Student: The target is the transcriptional regulator with XRE-family HTH domain from Micromonosporaceae, and the binder is an 81-residue minibinder.

Target sequence: MNFSPYVNRLWLAAAILDARKQAGYTTDRLSQETGIQRQKISHIETANRPVDPAAIRLILDALRVAAPSHTKIMQAAERAAAQGWWKRYDDEMGPRQAQTADLEAGAGTIFEYQPFLIPGLLQTPDFARARADAARTARSRRFSTARALEARKQRQAILSGPAATPYEVVIDETALRRRTVTAEVMHGQLEHLIDATLNLRAVTVRVLPLDAVLAERLQARSAFSYYTYSDPEDFEIVTVDTNIDDMILTDETKVGVYACLRSELQEDALSAADSLDLLAILAQELLTRR

Starting binder: DRPDRIAIFLAGEPEPPDTEEAVKASREELKRLSRTNAAVHNLYMALARAAMEAPEGESVSGTVEAEGRRYKIVAEKLKPD

In silico complex, binder last:
């Protein structure tokens, strides 16, 4: 899947609202002519519910929307209603991971900052397993380790192949040095970061070094991801990770704050080549501390 | 599925590996030797960095001894497809 159902739902909502207003319809009149409940029309225009393409077609026909707009809106409706590959993994992925997979599926570019963790798109299975065990979270009785590995592999597949998504991550040196897993697991993780740097054209791994001068910087308080989209139109979305919930930001002012944070991180982080050197040093240190 | 930017492998003398399977096996052997031999690790990383900075289609190489054998490590800056 190379689109985001969620992004298409957001665009569709705005497009339906605009089409109704341009036709001079109230929600009451549209409800009467389509037979669709007024509340359902309101949910469509606010992106609050799953999309029903048949309802969208009835609305467009009542509003007399012509090609090419009719075609574009119906495409967005079908895409918003599509179920992504993550639906098969409900027991292994929570709603937060499913939302992340949705946003990633359609992204034109992804920027990520990780102050404390290895980015999930680059975690090895052993690293992910060790961190999950340390968290001691309750799991569904239907949880399958084999299926969890499949889901991780499918999510990470966006980083390889001819249609790979451009992905830049700034990892804080703290996340690379903190003893959150065994030396053997961390060494394998650092090897994978090196491999990704060398072998995945879409992937840029950069390190924010401990000696970076941040006195004049706002400094990110949490991990965040910055997504750009060009289909169905230009869109920017920021997610902010917290311990209890993720924030999804679409407001231009709020997204703009994170654009500034991203720009500062890109200025202060080591180059990819200098980051490779640091990763190599850290990997060697783990071997000599046996 | 193809590596996009840099291919690194150990090459037995006199010829480098020429199949995808042999290149993959060579890379795993390089990683294995790198874990147990600092000279292999240092050469691997130096060549990888040099290839990152090289023009597309160019390669860099060096030799190192490990486990009683002499190895050639080759890092190539791959061109886009």
């Amino acid at each position: 899947m190379n689109f985001s159902p969620y992004v298409n739902r957001l665009w569709l909502a705005a497009a339906i609202l605009d089409a109704r207003k341009q036709a001079g319809y109230t929600t009451d009149r549209l409800s009467q002519e389509t037979g669709i409940q007024r509340q359902k029309i309101s949910h469509i225009e606010t992106a609050n519910r799953p999309v029903d393409p048949a309802a969208i077609r009835l609305i467009l026909d009542a509003l007399r929307v012509a090609a090419p707009s009719h075609t574009k809106i119906m495409q967005a409706a079908e895409r918003a209603a599509a179920q992504g590959w993550w639906k098969r993994y409900d027991d292994e992925m929570g709603p937060r991971q499913a939302q992340t997979a949705d946003l990633e599926a359609g992204a034109g570019t992804i920027f990520e900052y990780q102050p404390f963790l290895i980015p999930g798109l680059l975690q090895t299975p052993d690293f992910a397993r060790a961190r999950a065990d340390a968290a001691r979270t309750a799991r569904s009785r239907r949880f399958s380790t084999a299926r969890a590995l499949e889901a991780r592999k499918q999510r990470q597949a966006i980083l390889s192949g001819p249609a790979a998504t451009p992905y830049e991550v700034v990892i804080d040196e703290t996340a690379l040095r903190r003893r959150t897993v065994t030396a053997e697991v961390m060494h394998g993780q650092l090897e994978h970061l090196i491999d990704a740097t060398l072998n995945l054209r879409a992937v840029t791994v950069r390190v924010l070094p401990l000696d970076a001068v941040l006195a004049e910087r706002l400094q990110a308080r949490s991990a965040f991801s910055y997504y750009t989209y060009s289909d169905p139109e230009d869109f920017e979305i920021v997610t902010v990770d917290t311990n209890i919930d993720d924030m999804i930001l679409t407001d231009e002012t709020k997204v703009g704050v994170y654009a500034c944070l991203r720009s500062e991180l890109q200025e202060d982080a080591l180059s990819a080549a200098d980051s490779l050197d640091l990763l190599a040093i850290l990997a060697q240190e783990l071997l000599t501390r046996r | 599925d193809r590596p996009d930017r840099i291919a690194i492998f150990l090459a037995g003398e006199p010829e480098p590996p020429d199949t995808e399977e042999a290149v993959k096996a060579s890379r795993e052997e390089l990683k294995r030797l790198s874990r147990t031999n600092a000279a292999v690790h240092n050469l691997y990383m130096a060549l990888a960095r040099a290839a990152m900075e090289a023009p597309e289609g160019e390669s860099v190489s060096g030799t190192v001894e490990a486990e009683g054998r002499r190895y050639k490590i080759v890092a190539e800056k791959l061109k886009p497809d």

Tutor: Everything we say here about structure or binding is inferred by computation; none of it has been observed in an experiment.

Student: First candidate: Ala38Ser + Pro80Trp. In the starting binder, Ala38 on helix 2 only grazes the target's Gln284, and Pro80, in the tail loop, rests against the target's Arg201. Is this pair likely to make the binder stickier?

Tutor: No, it is likely far less sticky, so the start remains the current lead. Ser38 has no steady contact, while Trp80 still rests on Arg201. His41 even gains a hydrogen bond to Gln284, so the contacts don't explain so large a predicted drop.

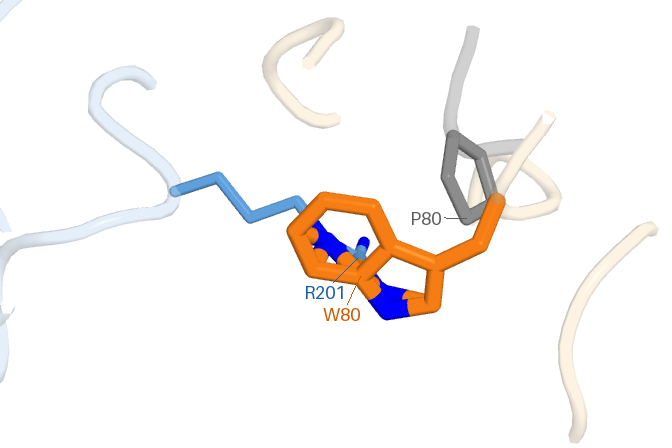
Pro80Trp beside the target's Arg201, with the old side chain in gray, the new one in orange and the target in blue. Only one of the repeated predictions is pictured each time, with dashes for its possible hydrogen bonds; a bond that most other predictions lack is treated as absent in the text.

Student: Next, Arg27Leu + Ala38Lys. Arg27, on helix 1, hydrogen-bonds to the target's Asn199, and Ala38 is the same marginal neighbor of Gln284. Is it correct to say this candidate outperforms the current lead?

Tutor: Correct; it is predicted to bind better, and both edits carry forward. Yet Leu27 has no steady contact and Lys38 still only brushes Gln284. Elsewhere, the binder's Arg5 now packs against Asn199, and the backbone of Lys79 bonds to Arg201. The contacts don't show which edit helps.

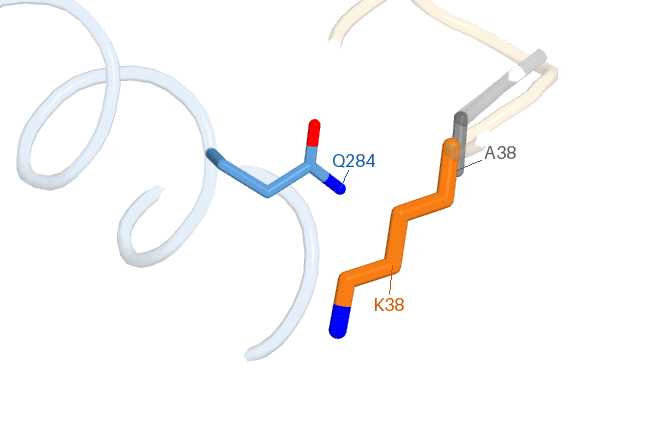
Ala38Lys near the target's Gln284.

Student: Now four edits: Pro3Val + Asp4Val + Lys31Tyr + His41Phe. Pro3 skims the target's loop around Arg201, and Asp4 bonds to Arg201 through its backbone. Lys31 forms a salt bridge with the target's Asp195. His41 packs on Ala280 and Gln284, and its side chain bonds to Ala280's backbone. Is binding predicted to strengthen or weaken?

Tutor: Predicted to strengthen, so all four are kept. Val3 and Val4 both pack on the target's Leu198 and pair with it backbone to backbone. Tyr31 keeps a hydrogen bond to Asp195, and Phe41 keeps the packing but not the bond. Asp1 and Arg2 now reach Arg201, while Ile6 gives up its pairing with Leu198. Greasy valines probably suit Leu198, though four edits arrived together.

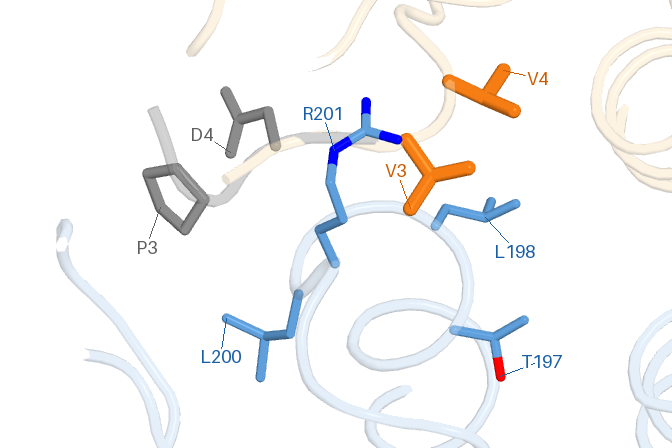
Pro3Val and Asp4Val along the target's Thr197, Leu198, Leu200 and Arg201.

Student: Then Arg49Leu + Glu53Ala, both on helix 2. Arg49 forms salt bridges with the target's Asp274 and Asp277, and Glu53 packs on Ala273. Can this candidate out-bind the current lead?

Tutor: No, it is predicted to fall far short, and the lead stands. The model can't place this binder reliably, so there are no new contacts to read. Leucine can't offer the positive charge that two aspartates favor, which may be the main loss.

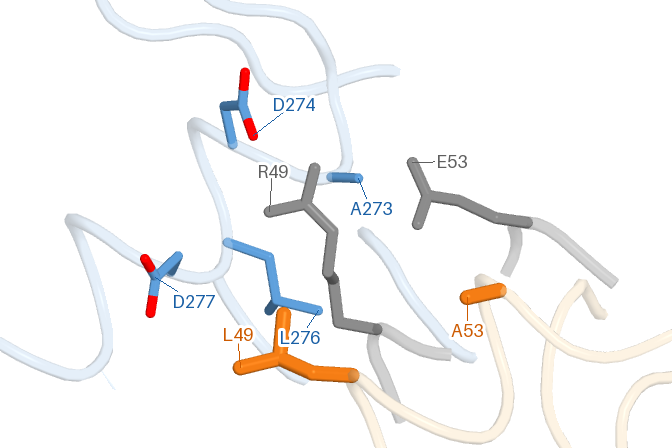
Arg49Leu and Glu53Ala near the target's Ala273, Asp274, Leu276 and Asp277.

Student: Suppose Asp1Asn + Tyr44Phe were introduced. Asp1's side chain bonds to the backbone of the target's Gly161, and its backbone pairs with that of Arg201. Tyr44 packs on Leu198. What would happen to binding?

Tutor: It would likely improve, and both edits join the lead. Asn1 keeps the backbone pairing and adds a side-chain hydrogen bond to Arg201, at the cost of the Gly161 bond. Phe44 stays on Leu198, and Tyr31 now packs on Glu191 and Asp195. Losing a polar hydroxyl beside a greasy leucine may help, but the two edits weren't separated.

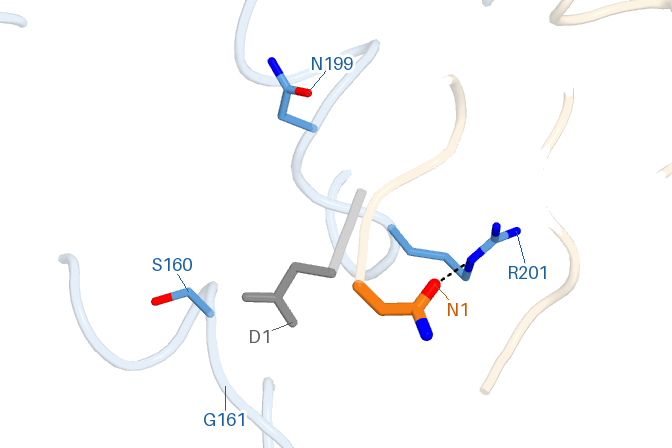
Asp1Asn near the target's Ser160, Gly161, Asn199 and Arg201.

Student: Val3Arg + Val4Pro goes back to the edge strand, where both valines pack on Leu198 and pair with its backbone. Would this make the binder stickier?

Tutor: No, likely much less sticky; the valines stay. Arg3 merely grazes Asn199. Pro4 still touches Leu198 but no longer pairs with it, and Asn1 and Arg2 lose their backbone bonds to Arg201. Proline has no backbone N–H to give, which probably disrupts this edge.

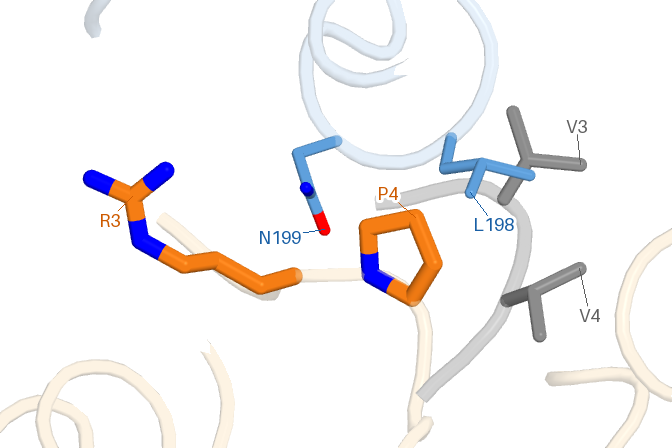
Val3Arg and Val4Pro near the target's Leu198 and Asn199.

Student: What about Val4Tyr + Tyr31Lys? Val4 does the job just described, while Tyr31 packs on Glu191 and Asp195 and hydrogen-bonds to Asp195. Does this candidate outperform the current lead?

Tutor: Incorrect; it is predicted to do far worse, so neither edit is kept. Tyr4 still packs on Leu198, but the backbone pairing of residues 1, 3 and 4 disappears. Lys31 makes a salt bridge with Asp195 but loses the packing. Tyrosine's bulk may be awkward at position 4, though the lysine could share the blame.

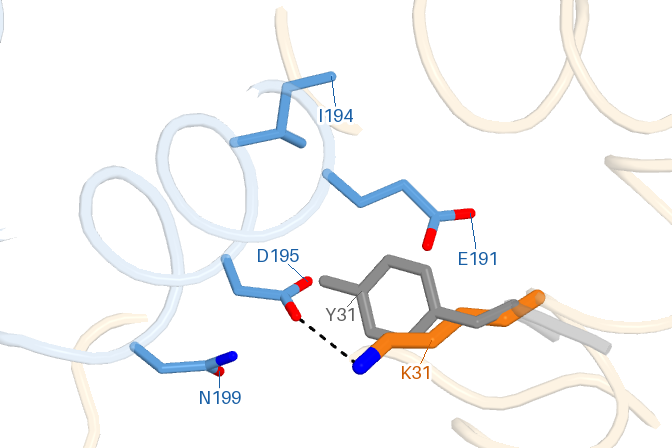
Tyr31Lys facing the target's Glu191, Ile194, Asp195 and Asn199.

Student: Four more: Arg2Lys + Arg35Gln + Phe44Leu + Met45Arg. Arg2 packs on Asn199 and bonds to Arg201 through its backbone. Arg35 has a salt bridge with Glu191, Phe44 packs on Leu198, and Met45 sits against Ile194 and Ala280. Stronger or weaker?

Tutor: Predicted to be much weaker; the lead is unchanged. Lys2 keeps both of its contacts. Gln35 swaps the salt bridge for packing on Leu287, and Leu44 loses steady contact. Arg45 gains a salt bridge with Asp277 but gives up Ile194, and Tyr31 lets go of Glu191 and Asp195. A likely cost is the loss of greasy contact at 44 and 45.

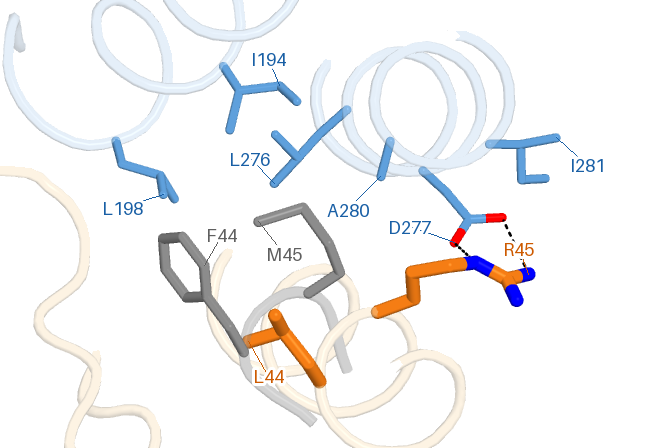
Phe44Leu and Met45Arg near the target's Ile194, Leu198, Leu276, Asp277, Ala280 and Ile281.

Student: Can Val3Trp + Arg35His out-bind the lead? Val3 packs on Leu198 and Arg201 and pairs with Leu198's backbone; Arg35 holds its salt bridge with Glu191.

Tutor: No, it falls well short in the predictions, and both original residues stay. Trp3 keeps the pairing and the Arg201 contact but no longer packs on Leu198. His35 has a hydrogen bond to Glu191 in place of the salt bridge. Tryptophan may simply be too large for valine's place.

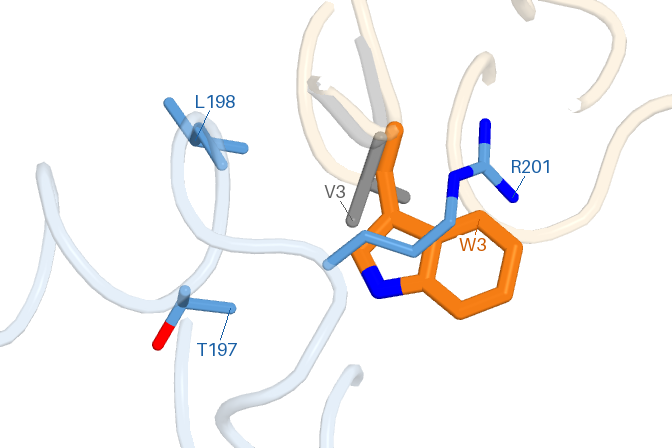
Val3Trp near the target's Thr197, Leu198 and Arg201.

Student: Suppose Val3Ser + Phe41Val instead, with Val3 as before and Phe41 packing on Ala280 and Gln284. What happens?

Tutor: Binding would probably weaken a great deal, so the lead holds. No reliable placement emerges, so the new contacts are unknown. Both edits trim greasy surface, which is a plausible reason.

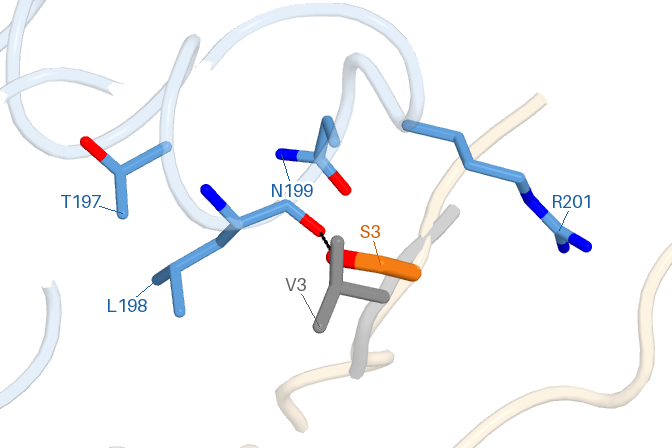
Val3Ser near the target's Thr197, Leu198, Asn199 and Arg201.

Student: Now Val3Ala + Phe44Tyr + Glu53Lys + Lys79Tyr. Val3 and Phe44 both pack on Leu198, Glu53 packs on Ala273, and Lys79 barely reaches Arg201. Stickier?

Tutor: No, likely far less sticky, and nothing is carried forward. Again the model gives no trustworthy placement. Alanine offers Leu198 less greasy surface than valine, but with four edits that is only one possible cause.

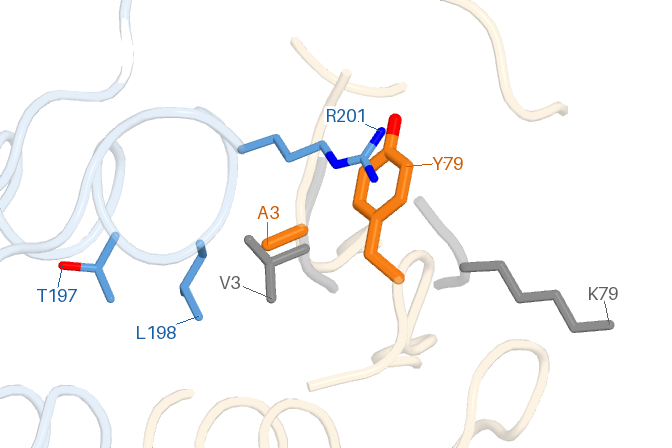
Val3Ala and Lys79Tyr near the target's Thr197, Leu198 and Arg201.

Student: Val4Ile + Leu27Phe + Glu53Met + Leu78Met is next. Val4 packs on and pairs with Leu198, Leu27 grazes Asp195 and Asn199, Glu53 packs on Ala273, and Leu78 bonds to Arg201 through its backbone. Does this one outperform the lead?

Tutor: Incorrect; predicted performance is on par, so the lead keeps its own residues. Ile4, Met53 and Met78 preserve the old contacts, and Phe27 adds packing on Leu198 and Asn199. Isoleucine is greasy and branched like valine, which may be why position 4 accepts it.

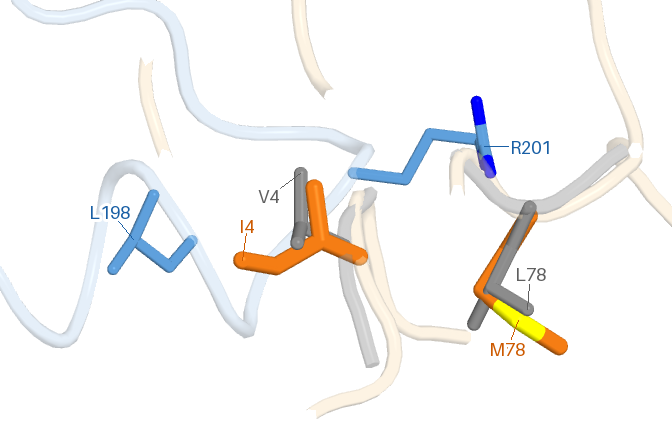
Val4Ile and Leu78Met near the target's Leu198 and Arg201.

Student: Val4Pro returns, this time with Lys38Thr. Val4's role is unchanged, and Lys38 now packs on Gln284. Stronger or weaker?

Tutor: Predicted to be much weaker; the lead stays. Pro4 touches Leu198 without pairing, Asn1 and Arg2 again lose their backbone bonds to Arg201, and Thr38 only skims Gln284. The same losses followed proline before, so its missing N–H is again the likely culprit.

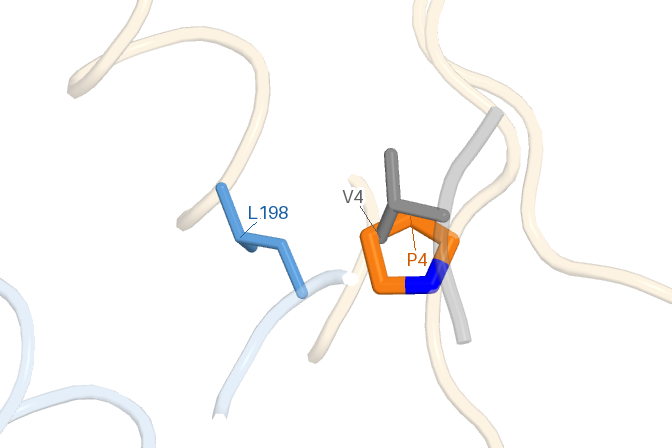
Val4Pro against the target's Leu198.

Student: And Arg2Leu + Arg35Gln + Lys38Phe + Leu78Thr? Arg2 packs on Asn199 and bonds to Arg201 through its backbone, as Leu78 also does. Arg35 has its Glu191 salt bridge, and Lys38 packs on Gln284. Can it out-bind the lead?

Tutor: No, it is predicted to fall far short, so none is adopted. Leu2 keeps its contacts, Phe38 adds Leu287 and Thr288, and Thr78 adds a side-chain bond to Arg201. But Gln35 barely touches Leu287, Tyr31 loses its packing on Asp195, and Met52 loses Leu198. Removing three positive charges near an acidic target surface may outweigh the gains.

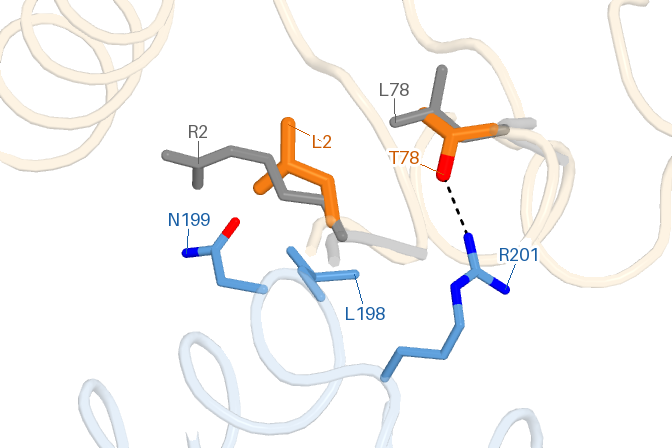
Arg2Leu and Leu78Thr near the target's Leu198, Asn199 and Arg201.

Student: So which binder comes out on top?

Tutor: The lead set by Asp1Asn + Tyr44Phe, which also carries Pro3Val, Asp4Val, Arg27Leu, Lys31Tyr, Ala38Lys and His41Phe. It is predicted to bind far better than the start.

Final binder: NRVVRIAIFLAGEPEPPDTEEAVKASLEELYRLSRTNKAVFNLFMALARAAMEAPEGESVSGTVEAEGRRYKIVAEKLKPD

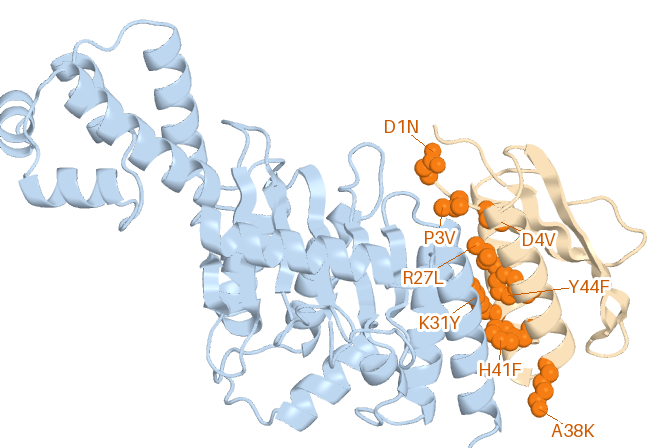
The whole final complex, with the target in pale blue, the binder in pale orange and the side chains changed from the start as orange spheres.

Student: What does this target want from a binder?

Tutor: The predictions favor three things. First, a greasy edge strand that pairs with Leu198: valine at 3, and valine or isoleucine at 4. Avoid proline at 4, which did badly in both pairings; tyrosine there, and arginine, tryptophan, serine or alanine at 3, also appeared only in losing candidates.

Second, positive charge facing the target's acids: Arg49 toward Asp274 and Asp277, and Arg35 toward Glu191. Every candidate that replaced either one fell far behind, though always alongside other edits. Tyr31 fits beside Glu191 and Asp195.

Third, greasy side chains on helix 2: phenylalanine at 41 and 44, and methionine at 45. Avoid shrinking 41 or 44, or putting a charge at 45. Positions 27 and 53 seem more forgiving, since Phe27 and Met53 came through together without predicted loss. Because most edits traveled in groups, treat the single-residue lessons as leads to test.